The target was an RNase III domain-containing protein from the Colletotrichum acutatum species complex.

Target sequence: MQTQQSEKVNRAMRLINYEFNDTNWLWEALQAPGSGVRIAGDRRVIDGNKILALLGDKLIGAFVVEPMVSRNLALRGAIDTQVQRAVNNVRLAETFDTFDFSQCLNVNPSQGLAIGARTKADTIEAIIGAVYMDGGLDAARLVATHLHIL

Starting minibinder: DARRILRALRRQMRRVRRAFDRLKRLRRRGSSRRRIRGARRRLARAIYRAMQLLNEHGDRFDDDEFDDIDDELRDIVARVLRLLRRSRRRRRRQ

This is the structural model for those sequences.
């Protein structure tokens, strides 16, 4: 039997082209602030997807930095510029809209219809964080590439 | 209260560094895929716990020590990525 949780999770997996081993990581990543979800699997969810979003931010930054440093190709300023471009909230929110994640995001229905750009960006980052926790760095990098973040 | 969270975060960062050092050693010794996978998972969970502690201060990182920890986490992830690339080439040659 397909629940609303199962439906949102399956839709997001199709959009990112990655099959989770533990879908509770993805369910946590799909929690907007105030969603009311307090538990994903055996983990507490305190601030929606914010912990996974913080993780995703660090991962995306590292995906940008690593090849530039390994190849000795860029000055510090150019590296910082590319990191800021990759984690820019406007750009990440555009990714959210382009890939149509709106039906995947679990929101509190009483809070209205519009999803803020910050929440959209956090959700994209949280998805990257969830893929890392479930499948490791190679999987997270592939998903980030698939979503045109890199 | 912020002081207490910062101390906990420093302790957690030591755990992250140890987990990374263990992964690095296991890779250099050519340890089994099972042991490498376990070390990667331990590192990931240690990083996740560090993110929990950072979140307890909200998304404000004006404190220099918090900024340093944030930079260190990004650097550790980048170093893991470099480690994985080198080990992949060595495995293929063997």
């Amino acid at each position: 039997m397909q629940t609303q949780q199962s439906e949102k999770v399956n839709r997001a997996m199709r959009l990112i082209n990655y099959e989770f081993n533990d879908t509770n990581w993805l369910w946590e990543a799909l929690q907007a602030p105030g969603s009311g979800v307090r538990i994903a699997g055996d983990r507490r969810v305190i601030d929606g997807n914010k912990i996974l979003a913080l993780l995703g931010d660090k991962l995306i930054g590292a995906f940008v930095v690593e090849p530039m440093v390994s190849r000795n190709l860029a000055l510090r300023g150019a590296i910082d510029t590319q990191v800021q471009r990759a984690v820019n909230n406007v750009r990440l929110a555009e990714t959210f809209d382009t890939f149509d994640f709106s039906q995947c995001l679990n929101v509190n229905p009483s809070q209205g219809l519009a999803i803020g750009a910050r929440t959209k960006a956090d959700t994209i980052e949280a998805i990257i964080g969830a893929v890392y926790m479930d499948g490791g760095l190679d999987a997270a990098r592939l998903v980030a590439t698939h979503l045109h973040i890199l | 209260d912020a002081r207490r969270i910062l101390r906990a975060l420093r302790r957690q960062m030591r755990r992250v560094r140890r987990a990374f050092d263990r992964l690095k050693r296991l890779r250099r010794r050519g340890s089994s895929r099972r042991r490498i996978r376990g070390a990667r998972r331990r590192l990931a969970r240690a990083i996740y716990r560090a993110m929990q502690l950072l979140n307890e201060h909200g998304d404000r990182f004006d404190d220099d020590e918090f900024d340093d920890i944030d930079d260190e986490l990004r650097d550790i992830v980048a170093r893991v990525l470099r480690l994985l690339r080198r080990s992949r080439r060595r495995r293929r040659r063997q």

All structures and binding verdicts here were computed, not measured.

The first design changed I to L at position 47 and L to I at position 81. On binder helix 2, I47 had grazed target L55 and Y132; on helix 3, L81 had sat against target A62, F63, E66 and L137. For this variant, we'd expect stronger binding than the starting design's. L47 settled against Y132, while I81 kept all its partners except L137. Leucine may have fitted the aromatic ring better, but neither substitution was tested alone. Both were carried forward in the new incumbent.

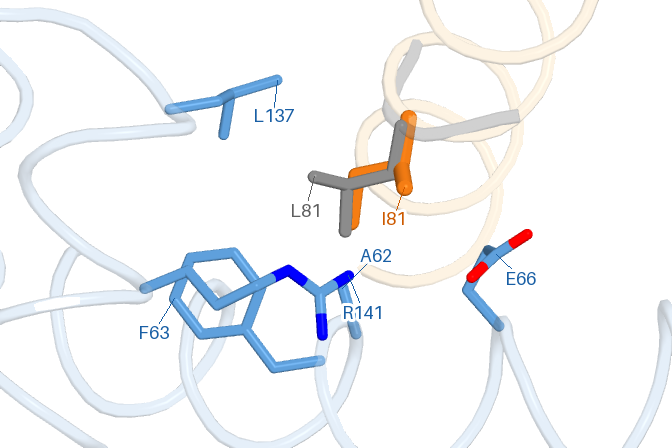
L to I at position 81 near target A62, F63, E66 and L137, with the old side chain gray, the new orange and target residues blue. The close-ups each come from a single predicted structure, whose polar contacts are dashed; the text counts only contacts that most of the models share.

Next came M to A at position 51 and R to K at position 82. M51 had touched target L54, L55 and K58, and R82 target E66. Predicted binding after these substitutions was essentially unchanged, so the incumbent stayed. K82 still met E66, and A51 lost K58. New contacts elsewhere, including binder L54 against target L54, may have compensated.

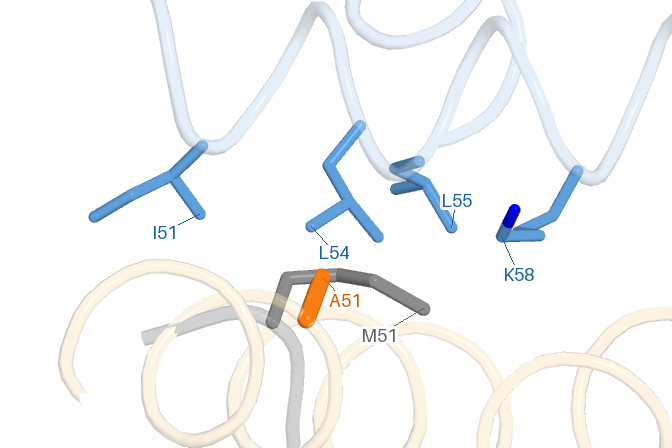
M to A at position 51, beside target L54, L55 and K58.

The third design combined Q to M at position 52, A to V at 78 and R to K at 82. Q52 had rested on target I51, and the other two on target E66. Modelled affinity relative to the incumbent rose, and all three were kept. M52 stayed on I51, V78 reached target A62 and V65 as well as E66, and K82 only skimmed the surface. Extra nonpolar packing at 52 or 78 plausibly helped, though their contributions weren't separated.

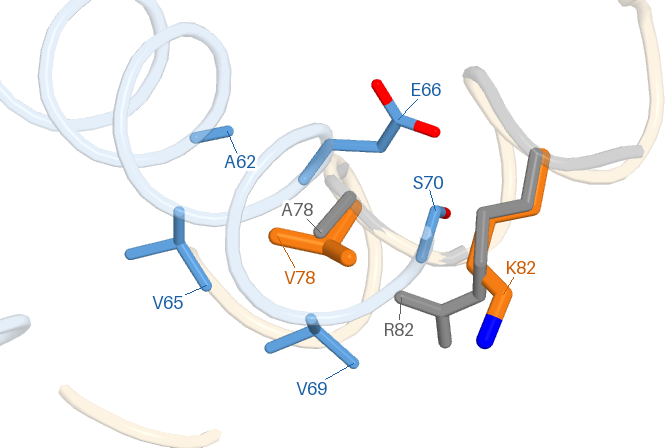
A to V at position 78 and R to K at 82, with target A62, V65, E66, V69 and S70.

D to A at position 70 was paired with L to N at 84. D70 had formed a salt bridge with target K58, while L84 had brushed target L137. Computed binding was flat against the incumbent, which remained in place. A70 hardly reached K58, N84 had no stable partner, and binder V77 gained target L59 and L137. The salt bridge seemed dispensable, or else that packing offset its loss.

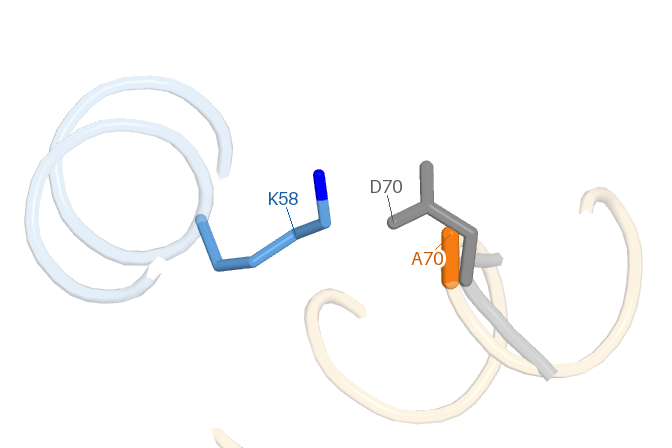
D to A at position 70, opposite target K58.

Another design took L to Y at position 47, M to R at 51 and R to H at 74. On the target, L47 had contacted Y132; M51 had contacted L54, L55 and K58; and R74 had lain across G61, A62 and V65. We'd expect this variant to bind far more weakly than the incumbent. The binder adopted a different pose, with all three new residues meeting target D47. Putting a charge against the target's leucines, or a bulkier ring beside Y132, could have disrupted the original fit.

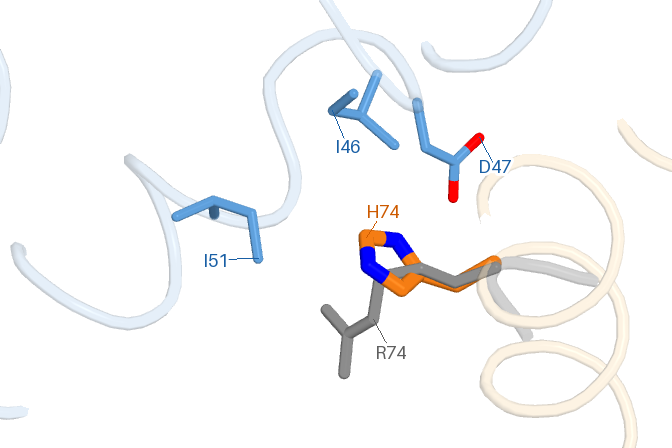
R to H at position 74 near target I46, D47 and I51, with the old binder laid onto the new pose.

R to Q at position 45, where arginine had just reached target M133, accompanied M to A at 51, over target L54, L55 and K58. Binding afterward was predicted to be about the same, and neither was retained. Q45 remained peripheral and A51 kept only L54. Binder M52 picked up target I46 and binder L54 met target L54, so neighbors again appeared to cover for the methionine.

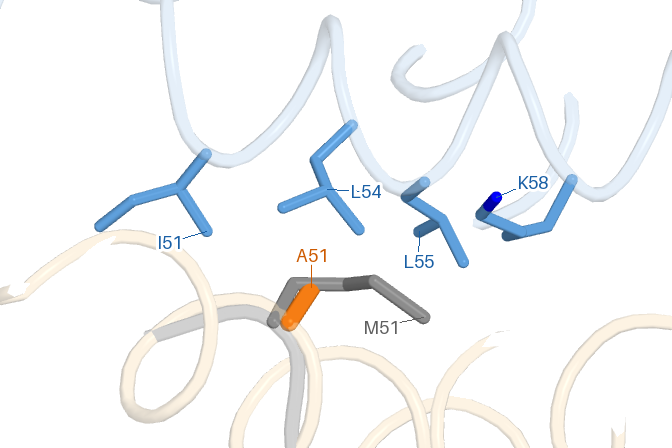
M to A at position 51, facing target I51, L54, L55 and K58.

Then came V to L at position 77 and R to K at 88. V77 had touched target A62, whereas R88 had no lasting contact. Predicted affinity stayed level with the incumbent's, and the incumbent stood. L77 leaned on target K58 and L59 instead, and K88 remained unengaged. The longer side chain apparently traded one contact for others of similar worth.

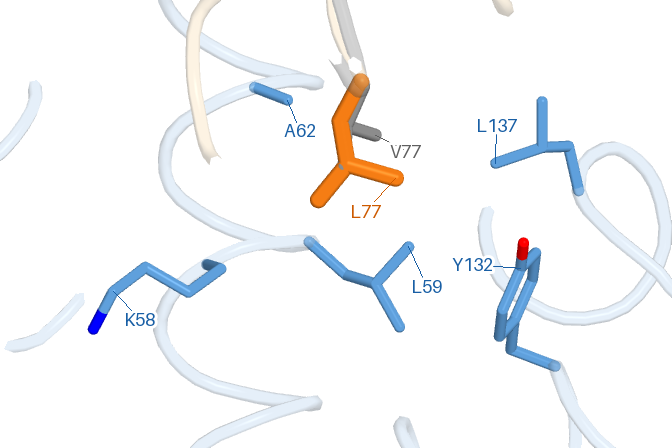
V to L at position 77, among target K58, L59 and A62.

The eighth design changed F to Y at position 20, R to A at 25 and M to A at 51. The first two, on helix 1, had no regular target partners; M51 had covered target L54, L55 and K58. Modelled binding was flat, leaving the incumbent as it was. Y20 and A25 stayed off the interface, and A51 held only L54 while its neighbors gained contacts, probably cushioning the loss.

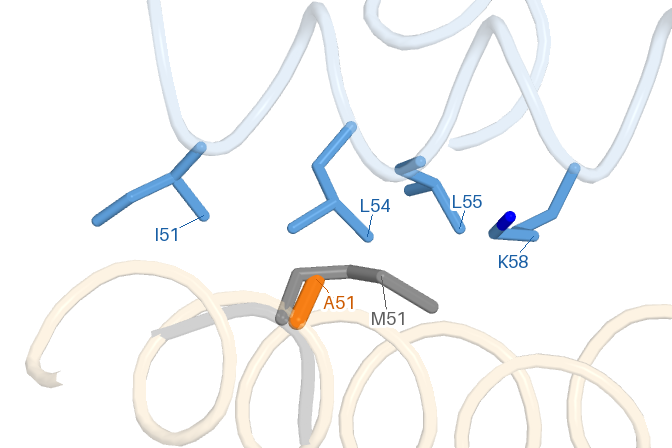
M to A at position 51, shown with target L54, L55 and K58.

A to Y at position 44 came with V to T at 80 and K to L at 82. A44 had nestled against target Y132 and M133, V80 had touched target L137, and K82 had grazed target E66, V69 and S70. Here we'd expect weaker binding than the incumbent's. Yet Y44 kept both partners and added a hydrogen bond to the M133 backbone, T80 retained L137, and L82 rested on E66. The contacts didn't explain the decline; crowding at 44 or a hydroxyl beside L137 were possibilities.

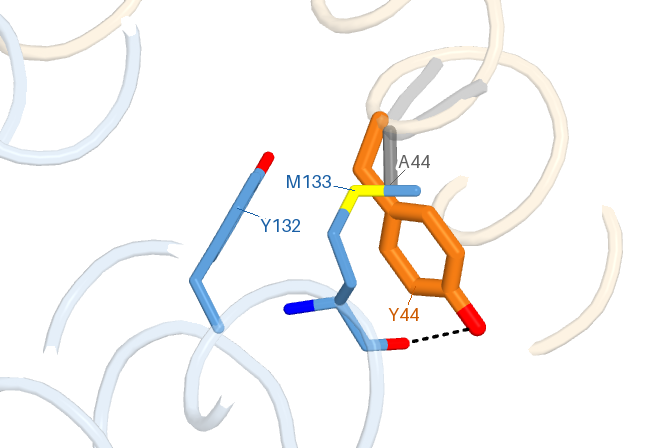
A to Y at position 44, beside target Y132 and M133.

The next pair was L to K at position 47 and V to R at 78. L47 had leaned on target Y132, and V78 on target A62, V65 and E66. Predicted binding after the pair was sharply reduced. The binder could not be placed reliably, so there were no new contacts to read. Long, charged side chains probably suited these largely nonpolar sites poorly, although either might have been responsible.

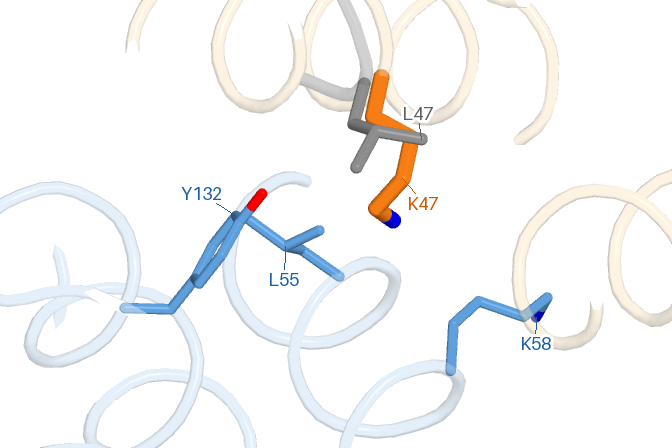
L to K at position 47 near target L55, K58 and Y132, with the variant laid onto the incumbent's pose.

Another combination was L to N at position 47, R to I at 74 and V to K at 78. Their target partners had been Y132 for L47; G61, A62 and V65 for R74; and A62, V65 and E66 for V78. Computed affinity fell relative to the incumbent. N47 hydrogen-bonded to Y132, I74 touched only A62, and K78 lost A62 without forming a salt bridge to E66. Thinner hydrophobic packing was a likely cause.

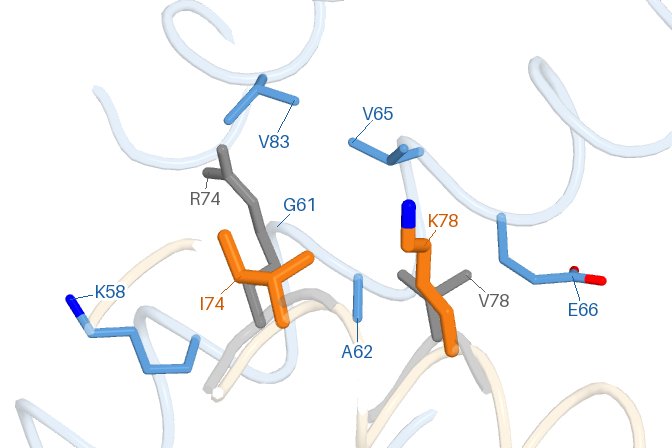
R to I at position 74 and V to K at 78, along target G61, A62, V65 and E66.

M to A at position 51 was then joined with V to L at 77, replacing the residues over target L54, L55 and K58 and over target A62, respectively. We'd expect binding on par with the incumbent's, and neither was adopted. A51 retained only L54, while L77 reached target K58 and L59. Both sites seemed tolerant of these nonpolar size changes, with no evident benefit from combining them.

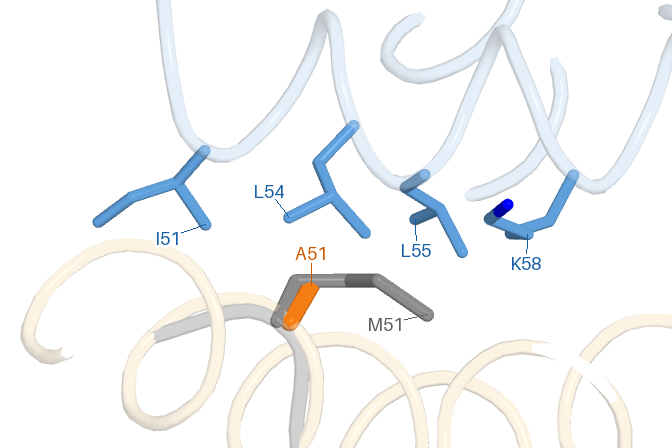
M to A at position 51, across from target L54, L55 and K58.

On helix 2, one design made Y to L at position 48, M to Y at 51 and N to Y at 55. Y48 had sat among target W25, I51, L52 and M133, hydrogen-bonding to target E28. M51 had covered target L54, L55 and K58, and N55 had touched target I51 and L54 while hydrogen-bonding to target D47. Modelled binding was far down against the incumbent, and no trustworthy pose emerged. Losing the original hydrogen-bonding groups or crowding in two rings could account for it, but no single substitution could be blamed.

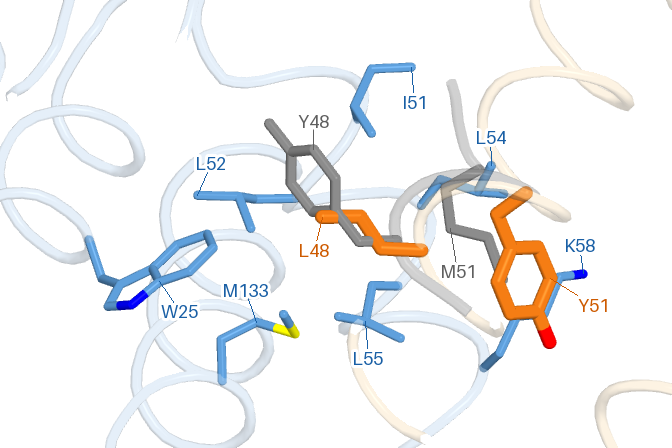
Y to L at position 48 and M to Y at 51, with target W25, I51, L52, L54 and M133.

L to R at position 43 was tried with L to G at 47. Both leucines had met target Y132, L43 only lightly. We'd expect much weaker binding than the incumbent's. The complex had no dependable arrangement. Glycine removes the side chain and tends to destabilize helices, while arginine adds bulk and charge, so either could have unsettled this patch.

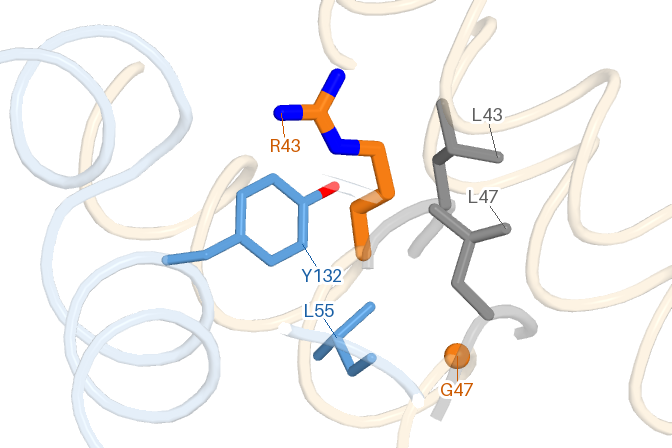
L to G at position 47 and L to R at 43, near target L55 and Y132.

M to A at position 51 was also paired with R to E at 74. M51 had lain on target L54, L55 and K58, and R74 on target G61, A62 and V65. Predicted binding afterward was about unchanged, so the incumbent held. A51 kept both leucines, and E74 kept G61 and A62. Tolerance of this charge reversal suggested that 74 contributed more through its aliphatic stem than its charge.

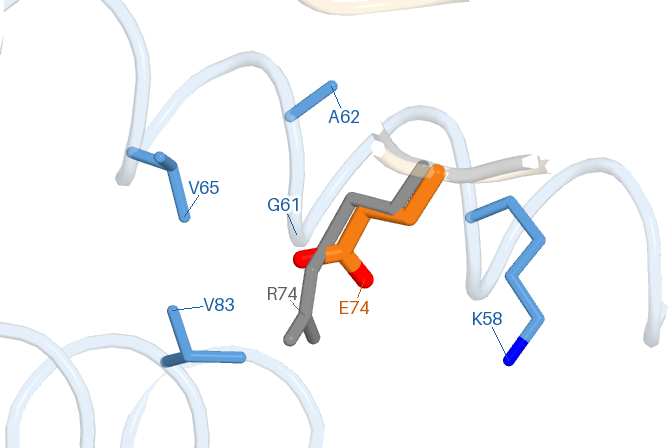
R to E at position 74, beside target K58, G61, A62 and V65.

The best design overall was the third, carrying L47, M52, V78, I81 and K82. It was predicted to bind far better than the start, with a confidently modelled interface.

Final sequence: DARRILRALRRQMRRVRRAFDRLKRLRRRGSSRRRIRGARRRLARALYRAMMLLNEHGDRFDDDEFDDIDDELRDIVVRVIKLLRRSRRRRRRQ

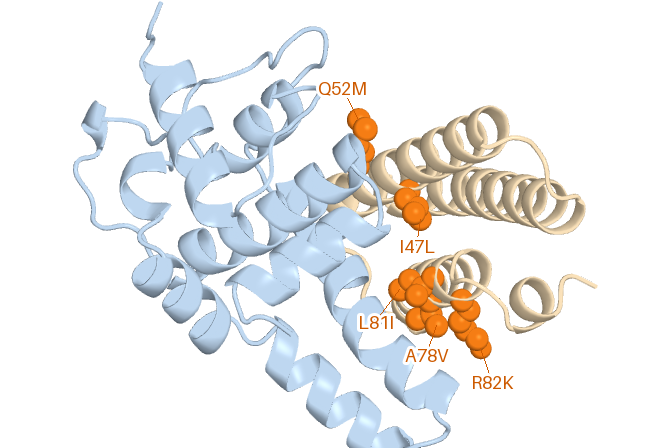
The final complex, with the target pale blue, the binder pale orange and side chains that differ from the start as orange spheres.

Overall, the predictions favored a mostly nonpolar face across two binder helices. On helix 2, that meant small A44 against target Y132 and M133, leucine at 47 against Y132, and M52 on target I51. Y48 and N55 added packing and hydrogen bonds to target E28 and D47, respectively. On helix 3, it meant aliphatic residues at 77, 78, 80 and 81, covering target A62, F63, V65, E66 and L137. Alanine was tolerated at binder positions 51 and 70, glutamate at 74 and leucine at 77.

The predictions disfavored designs with polar, charged, aromatic or glycine replacements at 47, positive charges at 78, arginine or tyrosine at 51, replacement of Y48 and N55, or a bulky 44 alongside a polar 80. Each of those came with other substitutions, so the warnings apply most firmly to the combinations tried.